# Mutations in a nanobody against a BolA family transcriptional regulator

The target is a BolA family transcriptional regulator from a Pelagibacteraceae bacterium.

Target sequence: MNLDNIKILLQDISQFEILEIIDNSAKHKGHTGVENSSTMLTHVELRILNKNNLNKIDIHRTIHKKLDSVFKFGLHSLEIKISNR

Starting nanobody, numbered sequentially along the chain: QVQLQESGGGLVQAGGSLRLSCAASGRTDSIGYMGWFRQAPGKEREFVTAIYTFGSRTNYADSVKGRFTISRDNAKNTAYLQMNSLKPEDTAVYYCAGLDYSRTFDPDKFEYWGQGTQVTVSS

Structure prediction before any mutation:
């Protein structure tokens, strides 16, 4: 599971825009005891543009539904940052 | 405000089953994870299980995998803990807990808590 898989899972979202998908897995290696596994996508940050003023809870729900399979493949952390500009 | 109320605790024989419920009220749409912790006398409170409230994603402590199942009824804002094959070491006060929708899953960051319900497993 890699960032391209996440992009594909999110590609049909029309309600808001995905500005950036960031792999933060390397920043947390020492914290979790995770070895140098390049196949382990454990920590992802999404940056979202909410230009349609959607409810933030609904944005979180939509993204979590789309990425449910990624959590099954080892994603531990999904951080969602929402901006309006 | 979020309020959590547990029910279903009691006395059960080893090998038996028990089902706990946790009803959420108040700003329930802000709850991302609901789950259960337990605390035995003289021990630290420990994570048991949690479920993401808008999906099927679950987390289990190793000690309960295969014996305990968490589920949720979103229409009732209620989480359930089905406890099967109970052992005396499962004896504890069980606390319902919740984690805000904006937070990543972390057992150390649960912020909403119920008052607890006693589960006692006799041999």

Every structure and every effect on binding described here is computed, resting on how a structure prediction model scores the interface, and none has been measured.

## The CDR2 tip

The first mutant carries Y52H/G55R, both in CDR2 of the nanobody. In the starting design, the first parent, Tyr52 packs against His64 on a target helix, while Gly55 makes no steady contact. The predicted effect is negative, and large. The model no longer places the nanobody with confidence, so no new contacts can be read. Arg55 perhaps adds unwelcome positive charge beside the binder's own Arg57, but the pair of mutations leaves the blame unassigned.

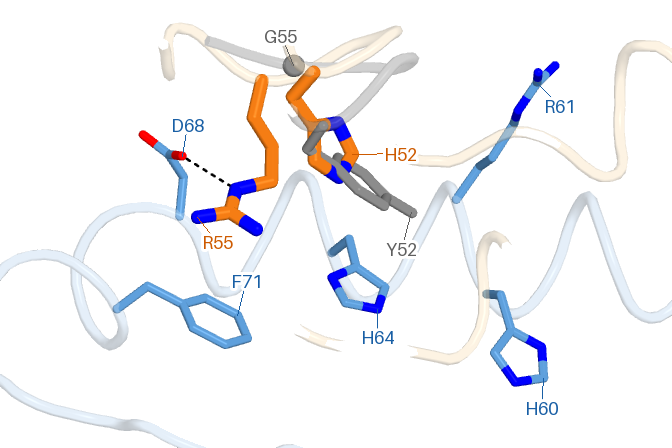
The nanobody mutations Y52H and G55R (old side chains gray, new ones orange) near target residues His60, Arg61, His64, Asp68 and Phe71 (blue). Throughout, dashed lines are the polar contacts of just the one model drawn; the discussion ignores those that don't recur across predictions.

The next mutant, Y52H/F54W, also changes two CDR2 residues. In the parent, Tyr52 packs on His64 and Phe54 on Arg61 of the target. This mutant ranks higher and becomes the new parent. His52 still packs on His64, while Trp54 reaches Ile57, His60, Arg61 and His64. The backbone of the binder's Ser56 gains a hydrogen bond to Asp68, and Tyr101 in CDR3 loses its contact with Lys56. The larger aromatic surface of tryptophan is a likely contributor, though the two mutations are not separated.

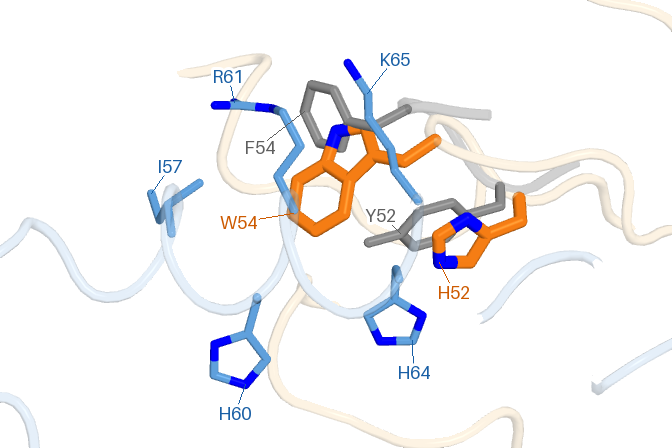
The nanobody mutations Y52H and F54W near target residues Ile57, His60, Arg61, His64 and Lys65.

## CDR1 and the middle of CDR2

R27Y/D29S/S56D combines two CDR1 mutations with one in CDR2. In the parent, Arg27 makes only marginal contact with the target's Ile57, Asp29 packs on that same residue, and Ser56 hydrogen-bonds to Asp68 through both backbone and side chain. The mutant is predicted to destabilize the complex strongly, and its binding pose is uncertain. An aspartate at position 56 would put negative charge near the target's Asp68, a plausible source of repulsion, but the CDR1 mutations may contribute too.

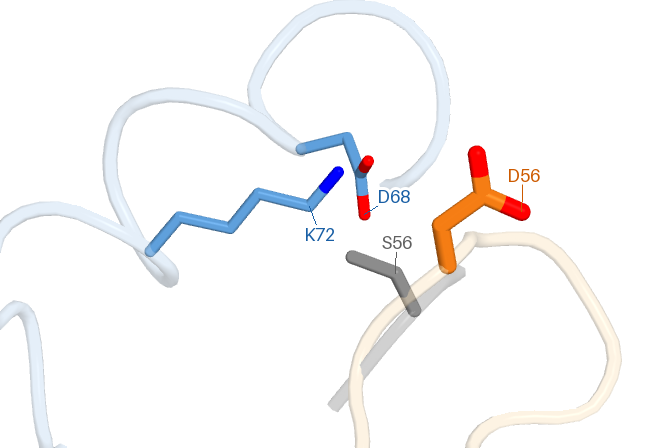
The nanobody mutation S56D near target residues Asp68 and Lys72.

## Positions 52, 54 and 57 in CDR2

W54Y is a single mutation at the CDR2 tip, where the parent's Trp54 covers Ile57, His60, Arg61 and His64. The modelled interface deteriorates markedly. Tyr54 keeps Arg61 and His64 but gives up Ile57 and His60, and the hydrogen bond from the Ser56 backbone to Asp68 disappears. Tyrosine is aromatic but smaller than tryptophan, which probably explains the reduced coverage.

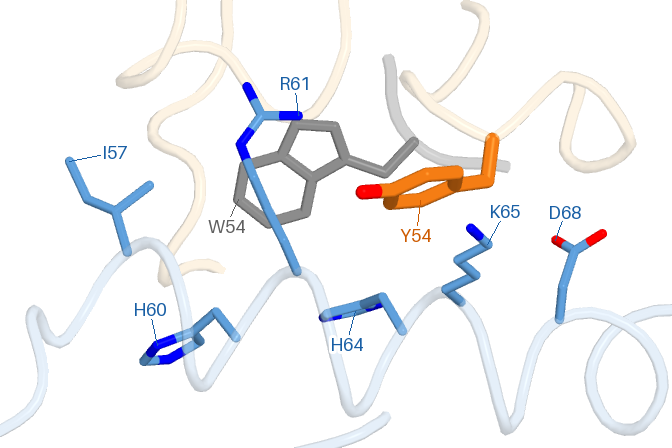
The nanobody mutation W54Y near target residues Ile57, His60, Arg61, His64, Lys65 and Asp68.

H52R tests the neighbouring position, where His52 packs on the target's His64. By the score, the mutant is far inferior to the parent. Yet Arg52 still packs on His64 and even adds a hydrogen bond to it, so the contacts do not explain the result. One possibility is that extra positive charge is poorly tolerated near the target's basic residues.

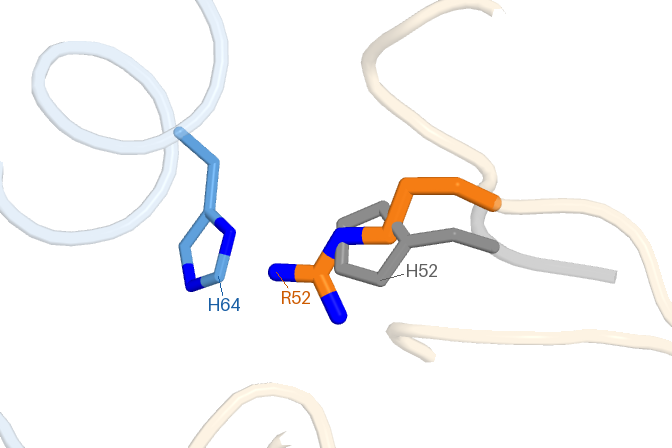
The nanobody mutation H52R near target residue His64.

Y33T/H52Y/W54Y joins a CDR1 mutation to two in CDR2. Tyr33 has no steady target contact in the parent, His52 packs on His64, and Trp54 spans Ile57, His60, Arg61 and His64. The mutant ranks far lower, without a dependable pose. Losing the bulk of tryptophan, already costly in W54Y alone, is probably part of the problem; the shares of Y33T and H52Y remain unknown.

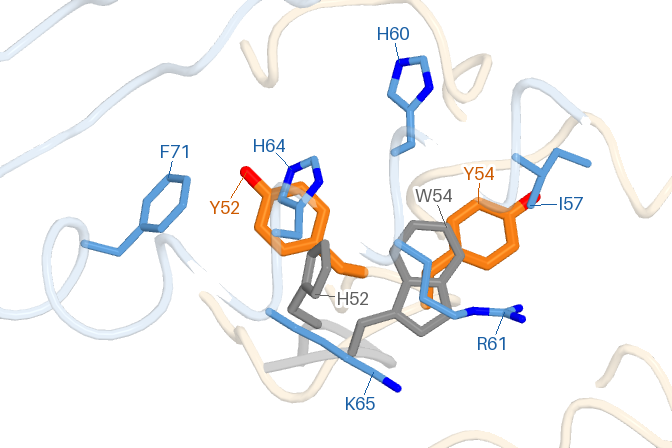
The nanobody mutations H52Y and W54Y near target residues Ile57, His60, Arg61, His64, Lys65 and Phe71.

W54T returns to position 54 alone, replacing the same broad tryptophan contact with the target helix. The predicted effect is strongly negative. Thr54 touches only Arg61, and the Ser56 backbone again loses its hydrogen bond to Asp68. Threonine is small and has no aromatic ring, so it likely cannot cover the surface that tryptophan does.

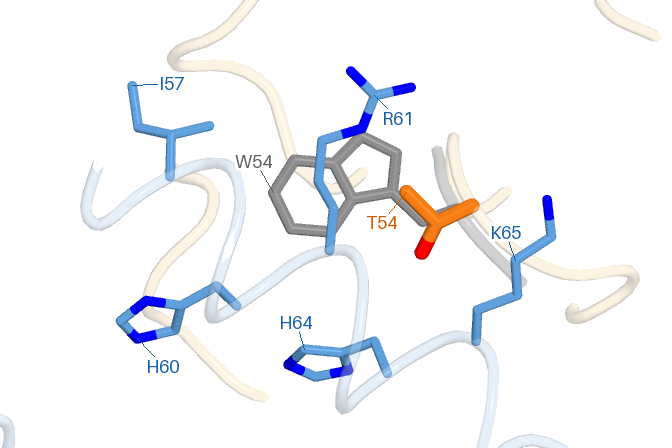
The nanobody mutation W54T near target residues Ile57, His60, Arg61, His64 and Lys65.

W54Q/R57Y changes two contact residues. Besides Trp54 and its four target neighbours, the parent has Arg57, which hydrogen-bonds to His64, forms a salt bridge with Asp68 and packs on Phe71. Here the modelled interface deteriorates sharply, and the model settles on no reliable arrangement. Glutamine lacks an aromatic ring and tyrosine cannot supply arginine's positive charge, so both mutations may well contribute.

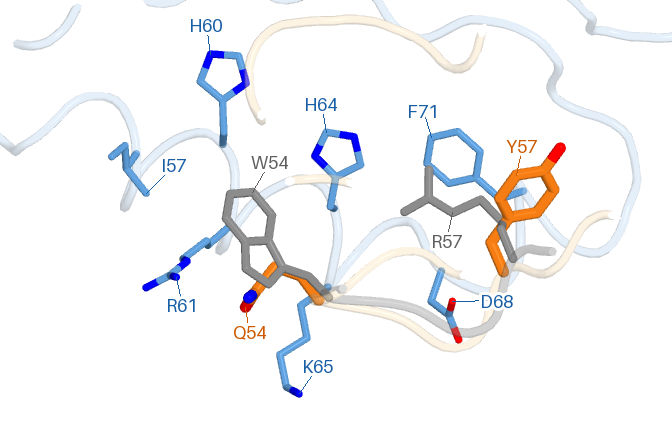
The nanobody mutations W54Q and R57Y near target residues Ile57, His60, Arg61, His64, Lys65, Asp68 and Phe71.

## CDR1 alongside the main contact loops

D29P/S30G/W54L alters two CDR1 residues together with the CDR2 tryptophan. In the parent, Asp29 packs on the target's Ile57, Ser30 only grazes it, and Trp54 holds its four-residue patch. The mutant ranks lower, though not by the wide margin of the mutants just before it. Pro29 and Gly30 keep their contacts with Ile57, whereas Leu54 is left with Arg61 alone. The smaller, non-aromatic leucine is therefore the likelier weak point.

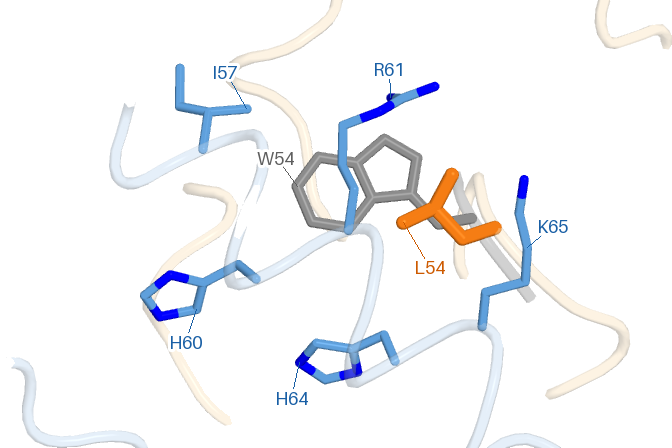
The nanobody mutation W54L near target residues Ile57, His60, Arg61, His64 and Lys65.

R27K/S30R/Y101P links CDR1 to CDR3. Arg27 and Ser30 of the parent have only slight contact with Ile57, while Tyr101 packs on Ile57 and His60. The complex is predicted to be heavily destabilized, with no trustworthy pose from which to read contacts. Proline's lack of an aromatic ring at position 101 may matter, but the three mutations cannot be told apart.

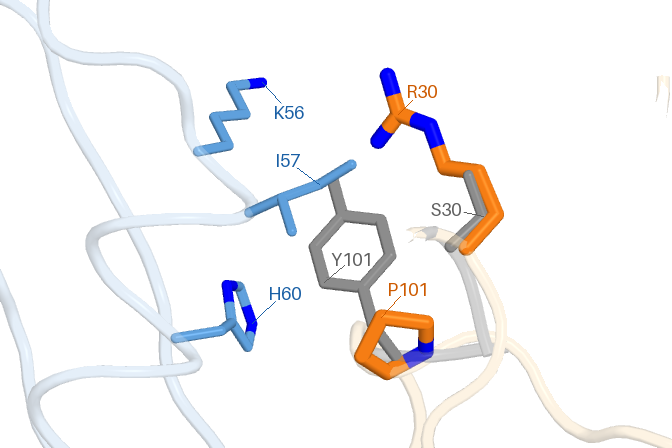
The nanobody mutations S30R and Y101P, with the variant laid onto the earlier design's pose, near target residues Lys56, Ile57 and His60.

Y101K isolates the CDR3 position, again replacing the tyrosine that packs on Ile57 and His60. It is far inferior to the parent by the score, and the predicted pose is not well defined. Lysine removes the aromatic ring and brings positive charge close to the target's Lys56, either of which could be unfavourable.

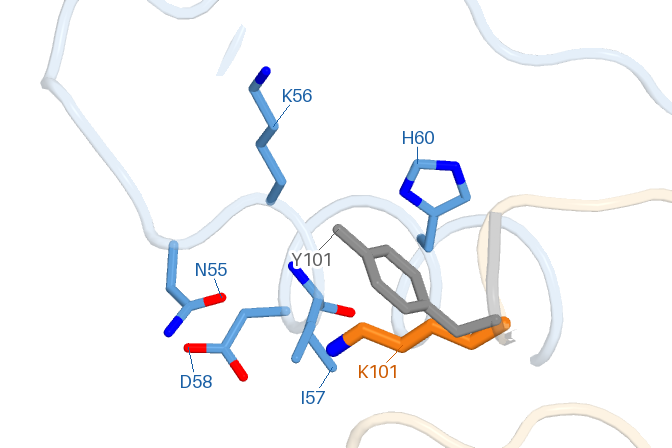
The nanobody mutation Y101K, with the variant laid onto the earlier design's pose, near target residues Asn55, Lys56, Ile57, Asp58 and His60.

D29K/W54Y/S56A touches CDR1 once and CDR2 twice. The parent's Asp29 packs on Ile57, Trp54 covers its helix patch, and Ser56 hydrogen-bonds to Asp68 through backbone and side chain. The predicted effect is negative and large, with the interface left unresolved. W54Y is harmful by itself, and alanine cannot replace the serine side chain's hydrogen bond; how much D29K adds is unclear.

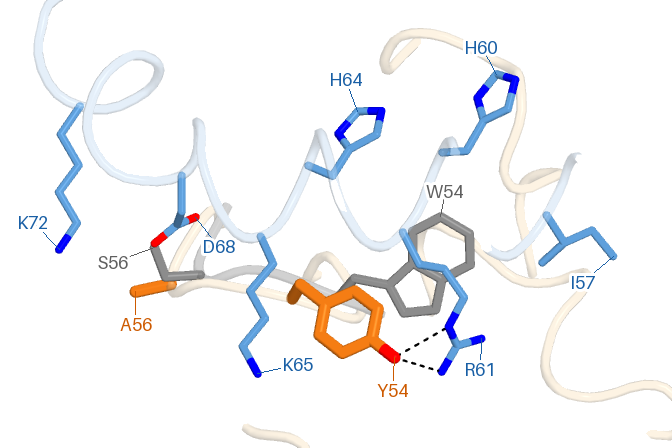
The nanobody mutations W54Y and S56A near target residues Ile57, His60, Arg61, His64, Lys65, Asp68 and Lys72.

## The far side of CDR2

G55R/R57Q/K109E rearranges charge across CDR2 and CDR3. In the parent, Gly55 barely meets Asp68, Arg57 engages His64, Asp68 and Phe71, and Lys109 makes no steady target contact. The mutant is predicted to stabilize the complex and becomes the parent. Arg55 now hydrogen-bonds to His64 and packs on His64, Asp68 and Phe71, while Gln57 retains only faint contact. Ser56 gains a hydrogen bond to Lys72, though Thr104 loses one to the backbone of Leu78. Arg55 appears to take over much of Arg57's role beside the acidic Asp68; Glu109 still has no steady contact, and the three contributions are not separated.

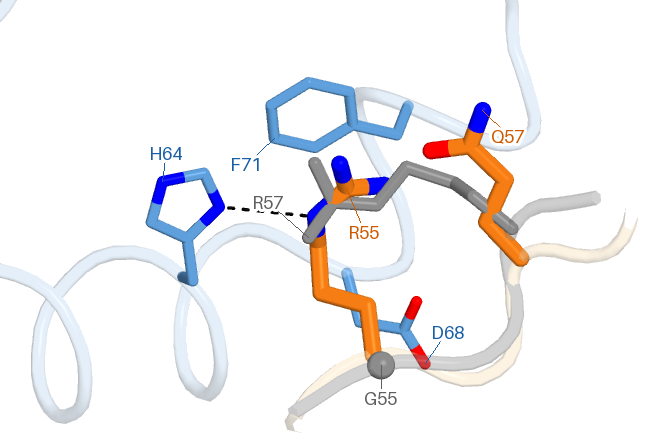
The nanobody mutations G55R and R57Q near target residues His64, Asp68 and Phe71.

## CDR3 contacts

Y101R again replaces the CDR3 tyrosine that packs on Ile57 and His60, now in the new parent. The mutant ranks far lower, and its contacts cannot be assigned with confidence. As with lysine, the likely cost is a lost aromatic ring, added positive charge near Lys56, or both.

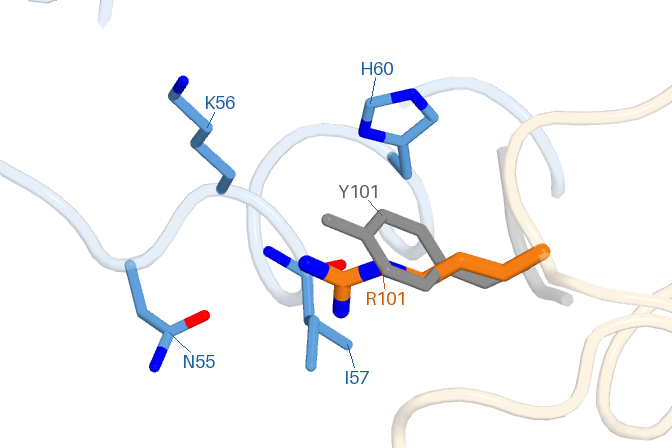
The nanobody mutation Y101R, with the variant laid onto the earlier design's pose, near target residues Asn55, Lys56, Ile57 and His60.

T104N lies further along CDR3, where Thr104 packs on and hydrogen-bonds to Ser77 in a target strand. The modelled interface improves, and the mutant becomes the parent. Asn104 preserves both interactions with Ser77 and adds a side-chain hydrogen bond to the backbone of Leu78. Asparagine's polar amide offers more hydrogen-bonding capacity than threonine's hydroxyl, a reasonable explanation for this isolated gain.

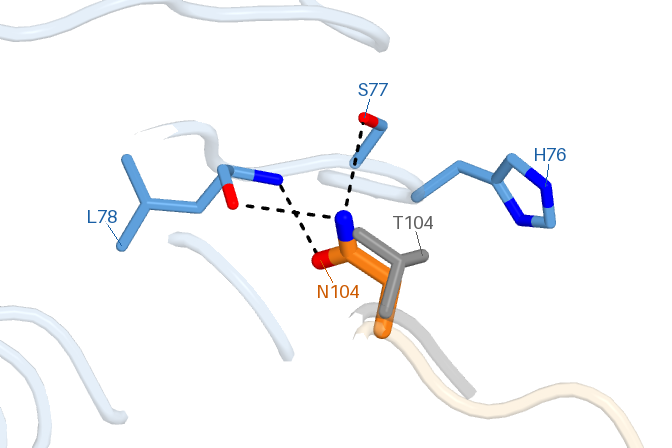
The nanobody mutation T104N near target residues His76, Ser77 and Leu78.

## CDR2 and CDR3 in the rearranged interface

W54Y/R55E/S56G changes three adjacent CDR2 residues. In the parent, Trp54 now also packs on Lys65, Arg55 engages His64, Asp68 and Phe71, and Ser56 hydrogen-bonds to Asp68 and Lys72. The mutant is predicted to destabilize the complex severely, leaving no clear binding mode. Glutamate reverses the charge facing Asp68, so repulsion is a plausible factor alongside the smaller Tyr54 and the missing serine side chain.

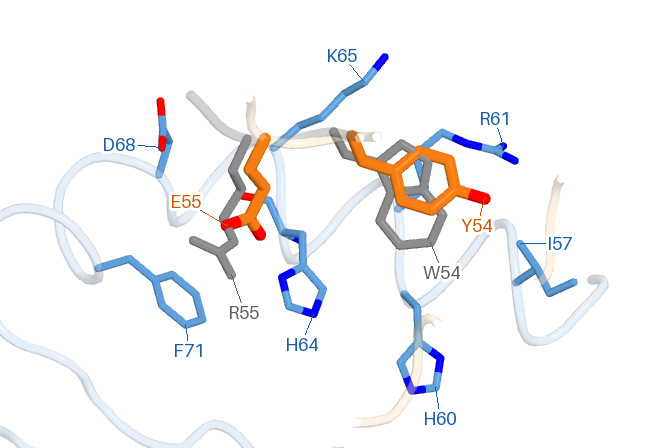
The nanobody mutations W54Y and R55E, with the variant laid onto the earlier design's pose, near target residues Ile57, His60, Arg61, His64, Lys65, Asp68 and Phe71.

S56G/Y101R pairs one CDR2 mutation with one in CDR3. Ser56 provides the hydrogen bonds to Asp68 and Lys72, and Tyr101 packs on Ile57 and His60. The predicted effect is negative and again large, with no firm placement of the nanobody. Y101R is damaging on its own, so it probably accounts for at least part of the loss; the effect of S56G is not isolated.

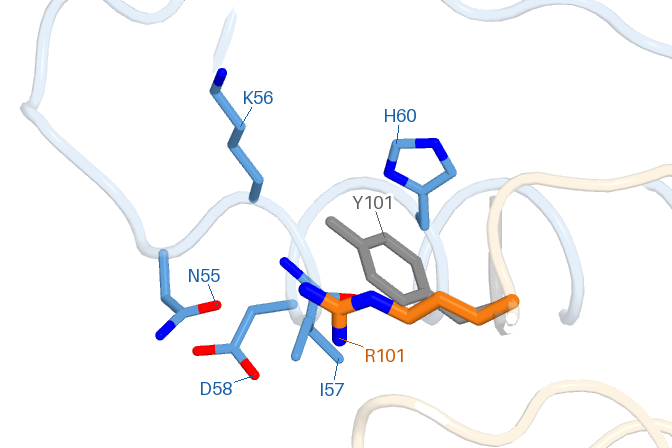
The nanobody mutation Y101R, with the variant laid onto the earlier design's pose, near target residues Asn55, Lys56, Ile57, Asp58 and His60.

## The overall best design

The T104N mutant remains the parent and is the best design overall. It combines Y52H, F54W, G55R, R57Q, T104N and K109E, and ranks far higher than the starting nanobody, with a confidently predicted interface.

Final nanobody: QVQLQESGGGLVQAGGSLRLSCAASGRTDSIGYMGWFRQAPGKEREFVTAIHTWRSQTNYADSVKGRFTISRDNAKNTAYLQMNSLKPEDTAVYYCAGLDYSRNFDPDEFEYWGQGTQVTVSS

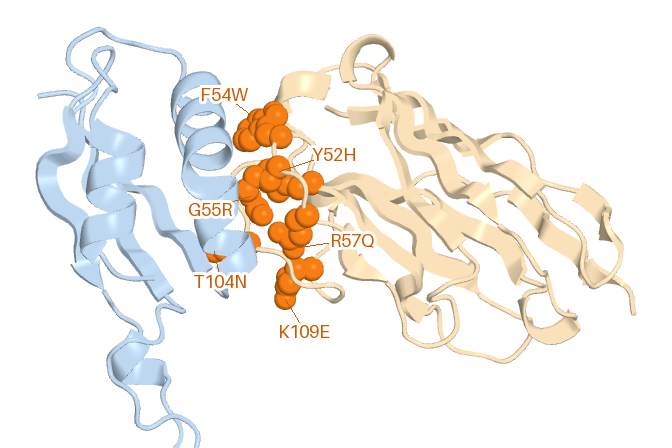
The whole final complex, with the target in pale blue, the nanobody in pale orange, and the side chains that differ from the start as orange spheres.

## What this target wants from a binder

The predictions favor a large aromatic residue at position 54, facing the helix from Ile57 to Lys65. Tryptophan is the best found; tyrosine and threonine are each much worse alone, and leucine and glutamine appear only in losing combinations. Position 101 favors tyrosine against Ile57 and His60. Lysine and arginine both fail there as single mutations, so positive charge is best avoided.

Near Asp68, the predictions favor one well-placed arginine. Arg55 with Gln57 belongs to an improved mutant, whereas Arg55 beside Arg57 appears in a poor one, although other mutations differ as well. Serine at position 56 suits Asp68 and Lys72; aspartate, alanine and glycine all accompany losses, but never alone. Histidine at position 52 is compatible with His64, and arginine there is clearly disfavored, for reasons the contacts do not reveal.

At position 104, a small polar side chain that can hydrogen-bond to Ser77 and the Leu78 backbone is favored, and asparagine is predicted to be better than threonine. CDR1 offers lighter contact with Ile57, and its mutations are never tested alone, so its preferences remain open.